Biochemist: The target is a bacterial MIP18 family-like domain-containing protein, and its sequence is MPPARPKKEEIEMTTTLITKEQIMDALKPIQDPELSIGIVDLGLIYDAKFDESTKKIIVEMTLTSPGCPVGPQLMAAVHTKAAGIPGVSDAEVKLVWTPKWDPKIMASEEAKDQLGIF
The starting minibinder is SLKERLEKALRVMRGKVKIGEQMKEDPSMPKSIISLIRSILKYMLEVYGEESPEIREALEELIKEIDKVKPDEGYVEALKRILDRLERAIDAQ

Here is the predicted structure of the unmutated complex.
């Protein structure tokens, strides 16, 4: 006797759904190489979205400062992790400066402790 | 220094082109790598363009060139030519 609701959610018409949480989890291992703090924990990832129709992830991120010398390295790492998620055909990494990065608001409590922010 | 920061960005981009060259079986790889390299070139223009008129001009030209790169079998060579031109501009610094 089949269950009435949960199995309908598993039919082949359901596309792979990649949530913001799953994208953020994939990005968590990426660290700022100067701070040795995860870029997700720093609050550098402003948005991450999966478009089901194109299978594309778009990540909006910032840097700790406009002159950050590791910007290209971080962008490439984000691109690699996002494009490597199963079901993703393409990833775009957009560098944005607004809102300005503010670790007091944007960083996790663990990252704030590591930065010496109270 | 400016030259060292530009060289670091160049090495990142060359590494990605090498990955694209090695992963010929993934049909999504050309678009993805072209998109990333274009984004890095725009970053370099935005961050370093005011430090050197020669670098600014080179980056502006290369961004126009990468906008013409098609995600077909020739994209690796097109990207290599773009990065070779960037390298020459960096070496002149």
């Amino acid at each position: 006797m089949p269950p009435a609701r949960p199995k309908k959610e598993e039919i082949e018409m359901t596309t792979t759904l990649i949530t913001k949480e799953q994208i953020m989890d994939a990005l968590k291992p990426i660290q700022d190489p100067e701070l040795s703090i995860g870029i997700v924990d720093l609050g550098l990832i402003y948005d991450a979205k999966f478009d089901e129709s194109t299978k594309k992830i778009i990540v909006e991120m910032t840097l700790t400062s406009p002159g950050c010398p590791v910007g290209p390295q971080l962008m490439a790492a984000v691109h690699t992790k996002a494009a490597g998620i199963p079901g993703v055909s393409d990833a775009e990494v957009k560098l944005v400066w607004t809102p300005k990065w503010d670790p007091k608001i944007m960083a996790s409590e663990e990252a704030k402790d590591q930065l010496g922010i109270f | 220094s400016l030259k060292e920061r530009l060289e670091k960005a160049l090495r990142v981009m060359r590494g990605k082109v090498k990955i694209g060259e090695q992963m010929k079986e993934d049909p999504s790889m050309p678009k993805s790598i072209i998109s990333l390299i274009r984004s890095i070139l725009k970053y370099m223009l935005e961050v370093y363009g005011e430090e050197s008129p020669e670098i600014r001009e080179a980056l502006e030209e290369l961004i126009k060139e990468i906008d013409k790169v098609k995600p077909d079998e020739g994209y690796v060579e097109a990207l290599k030519r773009i990065l070779d031109r960037l390298e020459r501009a960096i070496d002149a610094q």
Every structure and effect discussed here is computed, and no experiment has yet tested any of them. The first mutant carries R5F and L36H, in helices 1 and 2, and E46F, also in helix 2. How does it compare with the start?

Structural biologist: A large predicted loss, so the start remains the best design so far. Leu36 had rested against the target's Ala76 and His79, and Glu46 had hydrogen-bonded to its Trp97, while Arg5 had no steady contact. With all three changed, the model no longer places the binder reliably. One likely factor is that phenylalanine's side chain cannot replace the glutamate's hydrogen bond, but the three effects can't be separated.

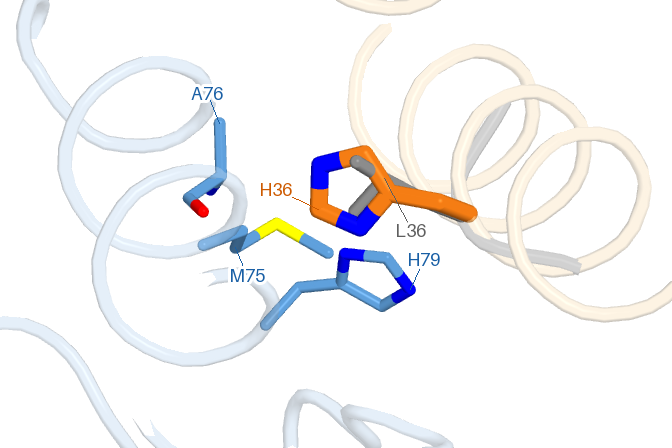
L36H, modelled onto the earlier pose, with the old side chain in gray, the new one in orange and the target's Met75, Ala76 and His79 in blue. The close-ups each come from a single predicted structure, whose polar contacts are dashed; only those that persist from model to model count as bonds in the text.

Biochemist: Next, again from the start: D26I in a loop, with S32I and V47A in helix 2.

Structural biologist: This mutant is expected to reduce affinity greatly, and the start stays in place. Ser32 had bonded through its backbone to the target's His79 and Asp90, and through its side chain to His79. Val47 had touched Pro66, and Asp26 nothing steady. No dependable binding pose remains. Isoleucine's side chain can't hydrogen-bond, which may contribute, though the smaller Ala47 could matter as much.

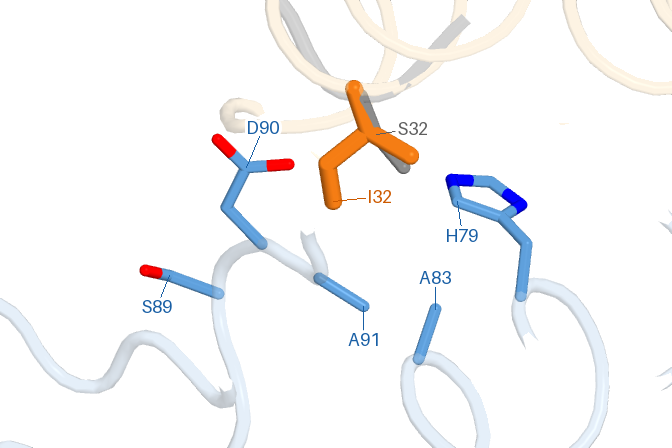
S32I, modelled onto the earlier pose, near the target's His79, Ala83, Ser89, Asp90 and Ala91.

Biochemist: What about E7R in helix 1, plus S28D and M29R in the loop before helix 2?

Structural biologist: Affinity is predicted to be about unchanged, so the start is kept. Asp28 gives up Ser28's contact with the target's Ser89, and positions 7 and 29 touch nothing steady before or after. Ser39 also loses its side-chain hydrogen bond to the backbone of Val93. These contacts seem to count for little, at least in this setting.

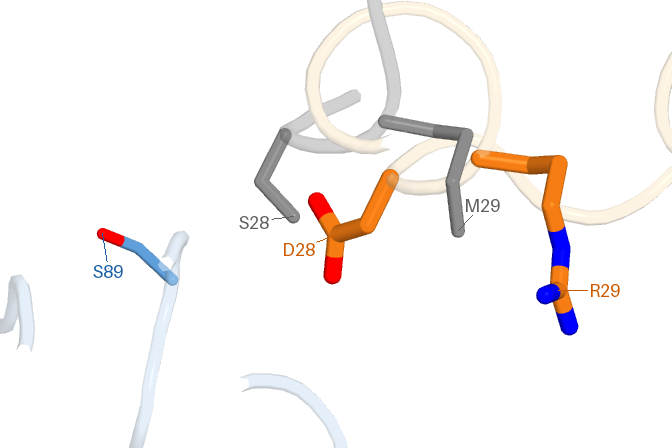
S28D and M29R, with the target's Ser89.

Biochemist: Then two helix 2 substitutions on the start: S39E and V47F.

Structural biologist: The modelled interaction gets much stronger, and both substitutions carry forward. Val47 reached only the target's Pro66, whereas Phe47 covers Pro66, Gly67 and Trp97. Nearby, Arg5 gains Pro69, Ile40 gains Met75 and Tyr43 gains Gly67. Glu39, by contrast, gives up Ser39's bond to Val93 and sits near the like-charged Glu92. The larger aromatic ring is therefore the likelier source of the gain, though the pair was not split.

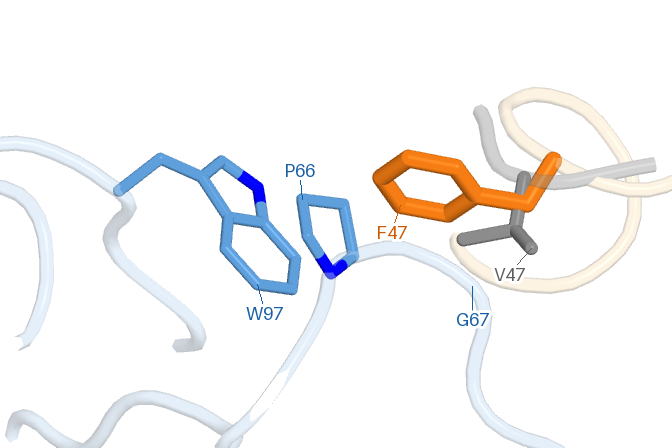
V47F, with the target's Pro66, Gly67 and Trp97.

Biochemist: With Glu39 and Phe47 in place, consider S28H in the loop and F47H in helix 2.

Structural biologist: The pair is expected to hurt badly, and the best design so far is unchanged. Ser28 had been touching Ser89 and hydrogen-bonding to its backbone, while Phe47 lay against Pro66, Gly67 and Trp97. The model loses confidence in where the binder sits. Histidine is more polar than phenylalanine, perhaps a poorer match for this proline and tryptophan surface, but S28H may share the blame.

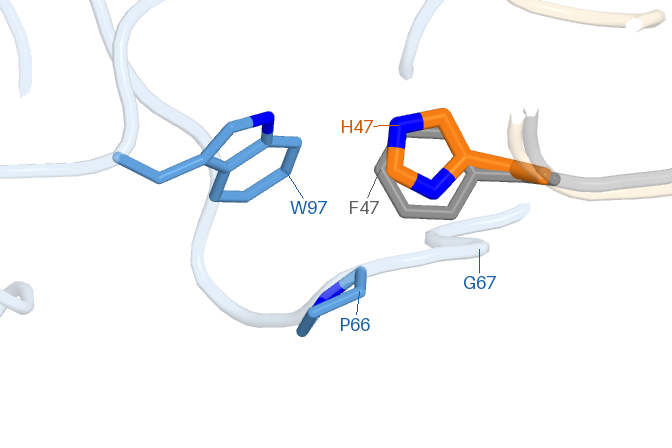
F47H, with the target's Pro66, Gly67 and Trp97.

Biochemist: Now K16Q in helix 1, S28I in the loop and E57K in helix 3.

Structural biologist: Another large predicted loss; nothing carries over. Lys16 had touched the target's Ala76 and hydrogen-bonded to His79 and Thr80, Ser28 had held Ser89, and Glu57 had no steady contact. The interface can't be placed with confidence afterwards. Isoleucine can't restore the serine's side-chain hydrogen bond, a possible reason, but this mutant alone doesn't show which substitution is at fault.

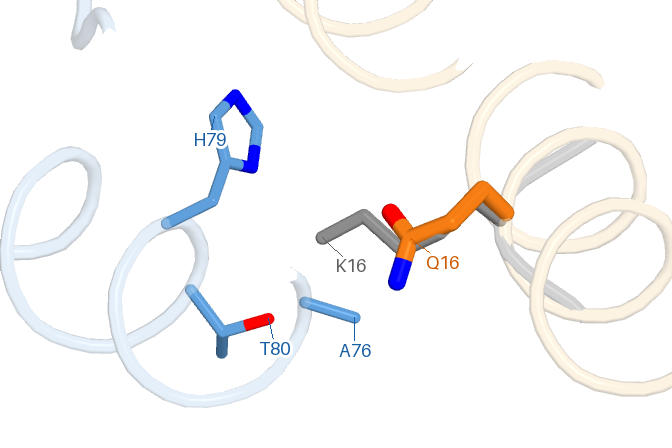
K16Q, modelled onto the earlier pose, with the target's Ala76, His79 and Thr80.

Biochemist: K16Q comes up again, this time with M29R in the loop and L36I in helix 2.

Structural biologist: This mutant is expected to enhance affinity, a plain gain, and all three substitutions are kept. Gln16 still touches Ala76 and bonds to Thr80, though not to His79. Ile36 keeps Leu36's contacts with Met75, Ala76 and His79, and Arg29 just grazes Ala83. Ile40 loses Met75. The contacts don't clearly explain the gain, but they do show that glutamine is tolerated at 16, so K16Q is unlikely to have sunk the previous mutant by itself.

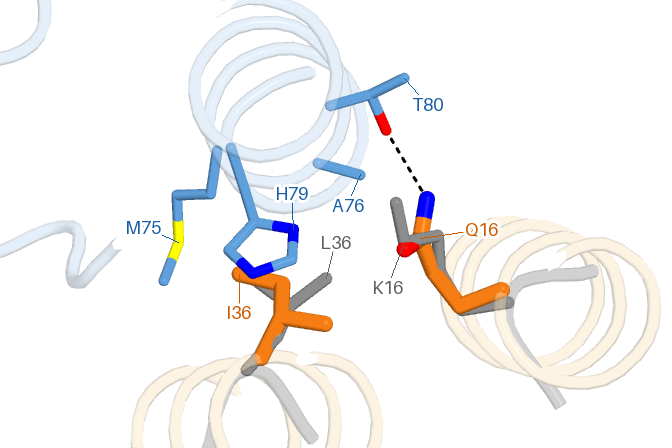
L36I and K16Q, with the target's Met75, Ala76, His79 and Thr80.

Biochemist: On that design, E39S in helix 2 and D67E in helix 3?

Structural biologist: No real change in predicted affinity, so Glu39 and Asp67 stay. Ser39 touches Met75 and Val93 as lightly as Glu39 did, position 67 is away from the target either way, and Lys31 picks up Asp90. Losing the negative charge at 39 seems to matter little, which fits Phe47 having driven the earlier large gain.

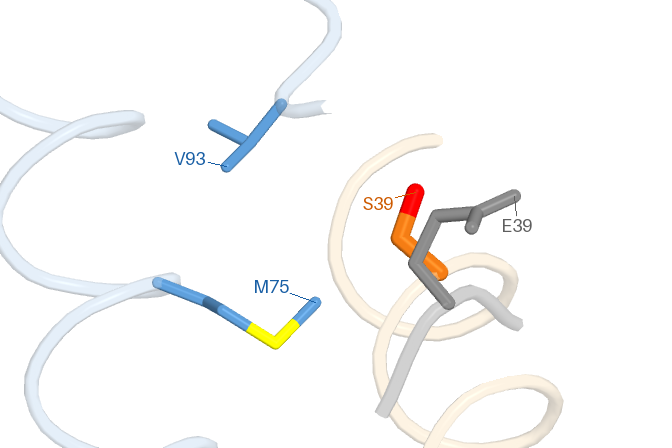
E39S, with the target's Met75 and Val93.

Biochemist: Then K31A in the loop, with I40K and Y43M in helix 2.

Structural biologist: The modelled interaction becomes far weaker, and the best design so far stands. Tyr43 had been a hub, touching Leu63, Gly67, Gly71, Pro72, Met75 and Leu95 and hydrogen-bonding to the backbone of Cys68. Ile40 had rested on Pro72, and Lys31 only lightly on Asp90. No trustworthy pose survives. Methionine lacks the tyrosine's ring and hydroxyl, a probable handicap, but a charged Lys40 could be just as harmful.

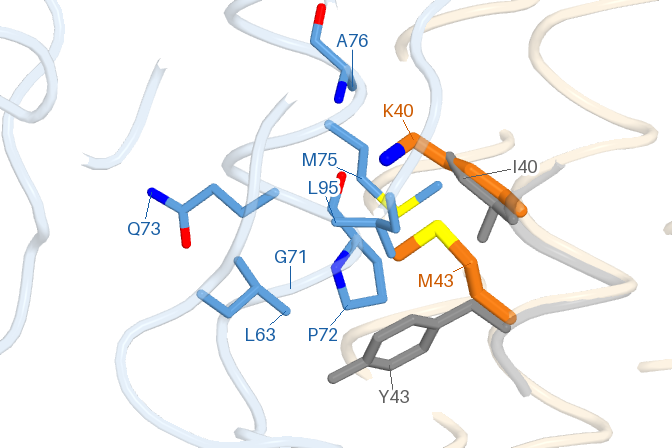
Y43M and I40K, modelled onto the earlier pose, with the target's Leu63, Gly71, Pro72, Gln73, Met75, Ala76 and Leu95.

Biochemist: Next, R5L in helix 1, with I36L and I40P in helix 2.

Structural biologist: It is expected to hurt severely, and none of it is kept. Arg5 had touched Pro69, Ile36 had covered Met75, Ala76 and His79, and Ile40 had met Pro72. The predicted complex loses its definition. Proline tends to disrupt helices, so I40P is a reasonable suspect; leucine at 36 was already present in earlier, well-placed designs.

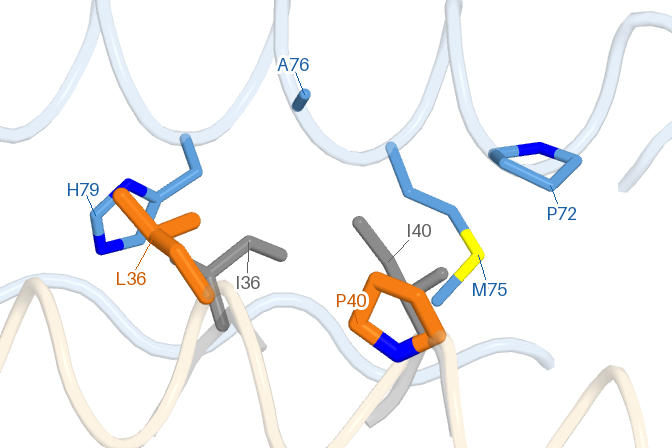
I36L and I40P, modelled onto the earlier pose, with the target's Pro72, Met75, Ala76 and His79.

Biochemist: And S28A in the loop, with F47D and Y48E in helix 2?

Structural biologist: A large predicted loss again, leaving the best design so far as it was. Phe47 had covered Pro66, Gly67 and Trp97, Tyr48 had lightly touched Gly67, Cys68, Pro69 and Pro72, and Ser28 had held Ser89. The model finds no firm arrangement for the mutant. Swapping two aromatic rings for acids probably suits this largely uncharged patch poorly, though the three substitutions arrive together.

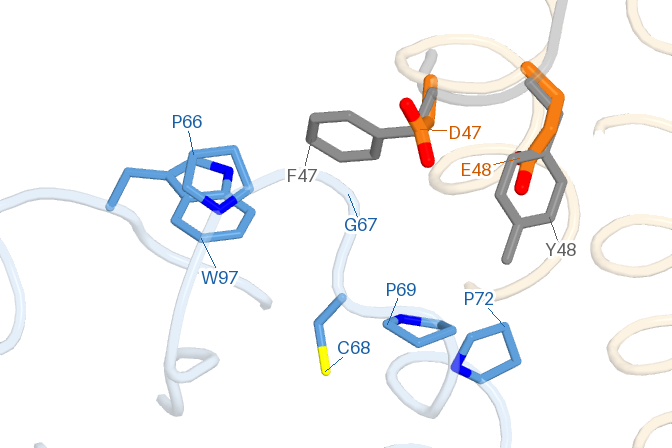
F47D and Y48E, with the target's Pro66, Gly67, Cys68, Pro69, Pro72 and Trp97.

Biochemist: Consider R5I in helix 1, plus E39I and Y48T in helix 2.

Structural biologist: Affinity is predicted to drop sharply, so these are set aside. Ile39 makes firmer contact than Glu39, touching Met75, His79 and Val93, but Ile5 loses Pro69 and Thr48 loses its light contacts. The whole pose shifts: Lys31, Ser35 and Glu46 gain contacts with Asp90, His79 and Trp97, while Val12 loses Gln73 and Gln16 loses Ala76 and Thr80. The local gain at 39 apparently doesn't make up for the rearrangement, whose cause is unclear.

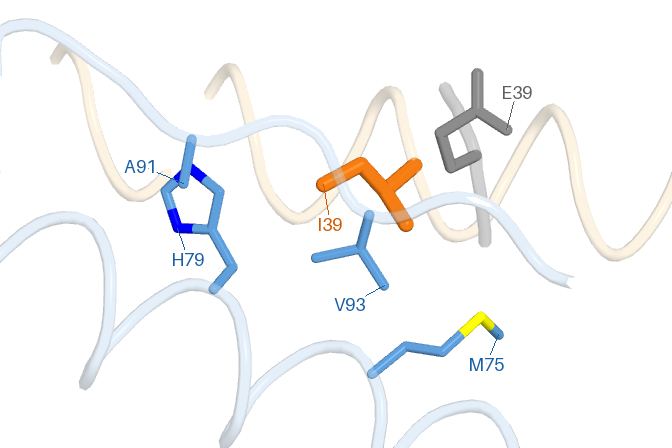
E39I, with the target's Met75, His79, Ala91 and Val93.

Biochemist: Three in helix 2 now: I36F, I40L and Y43Q.

Structural biologist: The trio is expected to reduce affinity greatly, and the best design so far holds. Before, Ile36 met Met75, Ala76 and His79, Ile40 met Pro72, and Tyr43 anchored the broad patch from Leu63 to Leu95. Afterwards the binding position is uncertain. Glutamine has no aromatic ring to spread over that patch, a likely weakness, but the bulkier Phe36 could also contribute.

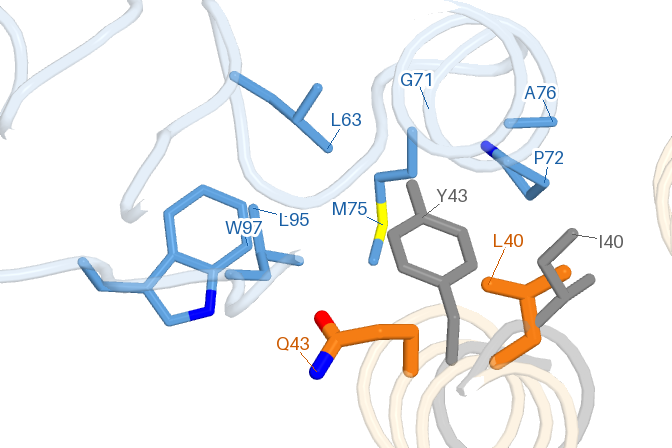
Y43Q and I40L, with the target's Leu63, Gly71, Pro72, Met75, Ala76, Leu95 and Trp97.

Biochemist: What of E39V and F47I, both in helix 2?

Structural biologist: A large predicted loss, and neither is kept. This time the binder is still placed. Val39 touches Met75 and Val93 as lightly as Glu39 did, while Ile47 keeps Pro66 and Trp97 but loses Gly67. Arg5, Gln16 and Ser28 also lose contacts with Pro69, Thr80 and Ser89. Isoleucine is greasy but not aromatic, so the missing ring at 47 may be the main problem.

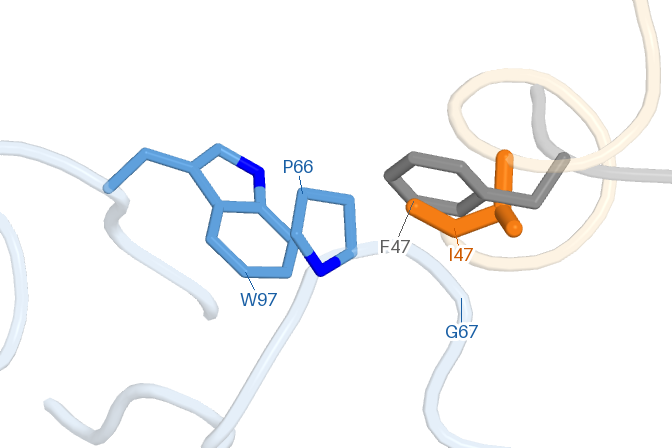
F47I, with the target's Pro66, Gly67 and Trp97.

Biochemist: Then A9E in helix 1, with E39Q and F47E in helix 2.

Structural biologist: This mutant is expected to hurt a great deal, so the best design so far remains. Ala9 had sat against Pro72 and Phe47 against Pro66, Gly67 and Trp97, while Glu39 made only light contact. The predicted placement falls apart. Charged glutamates probably fit poorly where a small alanine and a phenyl ring had met the target, but the shares can't be divided.

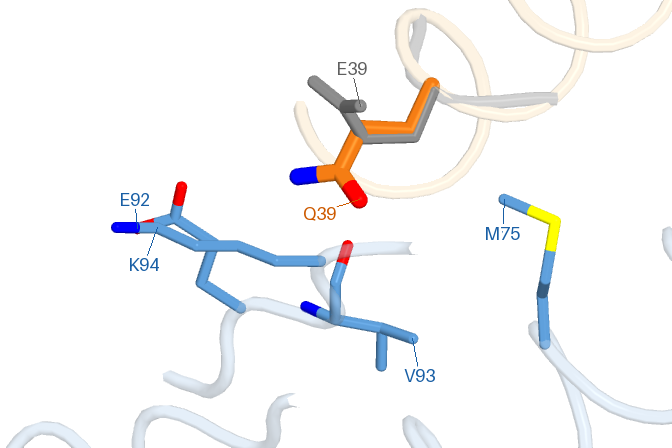
E39Q, modelled onto the earlier pose, with the target's Met75, Glu92, Val93 and Lys94.

Biochemist: Next, V12T in helix 1, with I36P and E39L in helix 2.

Structural biologist: There is a plain predicted gain, and all three are adopted. Leu39 now sits firmly against Met75 and Val93, which Glu39 only brushed. Elsewhere contacts shrink: Thr12 keeps Pro72 but loses Gln73, Pro36 keeps only His79, Ser28 lets go of Ser89, and Ser32 loses its side-chain bond to His79. Leucine's greasy match to Met75 and Val93 is the likeliest help, though the contacts don't explain why proline is tolerated at 36.

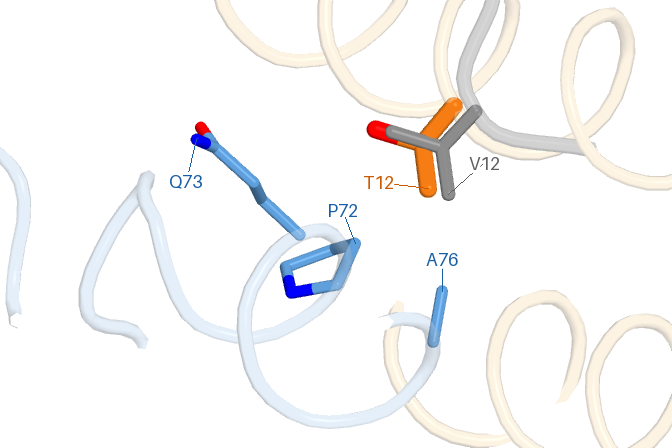
V12T, with the target's Pro72, Gln73 and Ala76.

Biochemist: Which design is the overall best, and what does it teach about this target?

Structural biologist: It is this latest one, with a large predicted gain over the start from V12T, K16Q, M29R, L36P, S39L and V47F: SLKERLEKALRTMRGQVKIGEQMKEDPSRPKSIISPIRLILKYMLEFYGEESPEIREALEELIKEIDKVKPDEGYVEALKRILDRLERAIDAQ

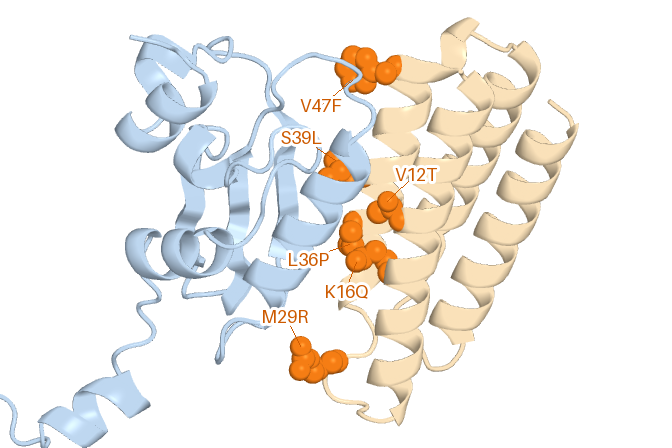
The whole final complex, with the target in pale blue, the binder in pale orange and the side chains that differ from the start as orange spheres.

Biochemist: So what does this target want from a binder?

Structural biologist: The predictions favor a helix 2 that presents aromatic and greasy side chains. Position 47 wants phenylalanine against the target's Pro66, Gly67 and Trp97; mutants with alanine, histidine, aspartate, glutamate or isoleucine there all fare far worse, though always alongside other substitutions. Position 43 favors tyrosine, which combines broad contact with hydrogen bonds to the backbone of the target's Gly67 and Cys68. Isoleucine at 40 meets Pro72, and every mutant replacing it loses heavily, again in company.

Position 39 is subtler. Leucine appears in the best design, and serine and glutamate are tolerated, yet isoleucine and valine appear in losing mutants, so greasiness alone guarantees nothing. Position 36 accepts leucine, isoleucine or proline in good designs, while histidine and phenylalanine appear only in poor ones.

On helix 1, small Ala9 and Thr12 suit Pro72, Gln16 offers a polar partner to Thr80, and Arg5 reaches Pro69. Ser28's contact looks dispensable, since the best design does without it. Above all, the predictions advise against acids at 47 and against giving up the aromatic ring at 43 or 47.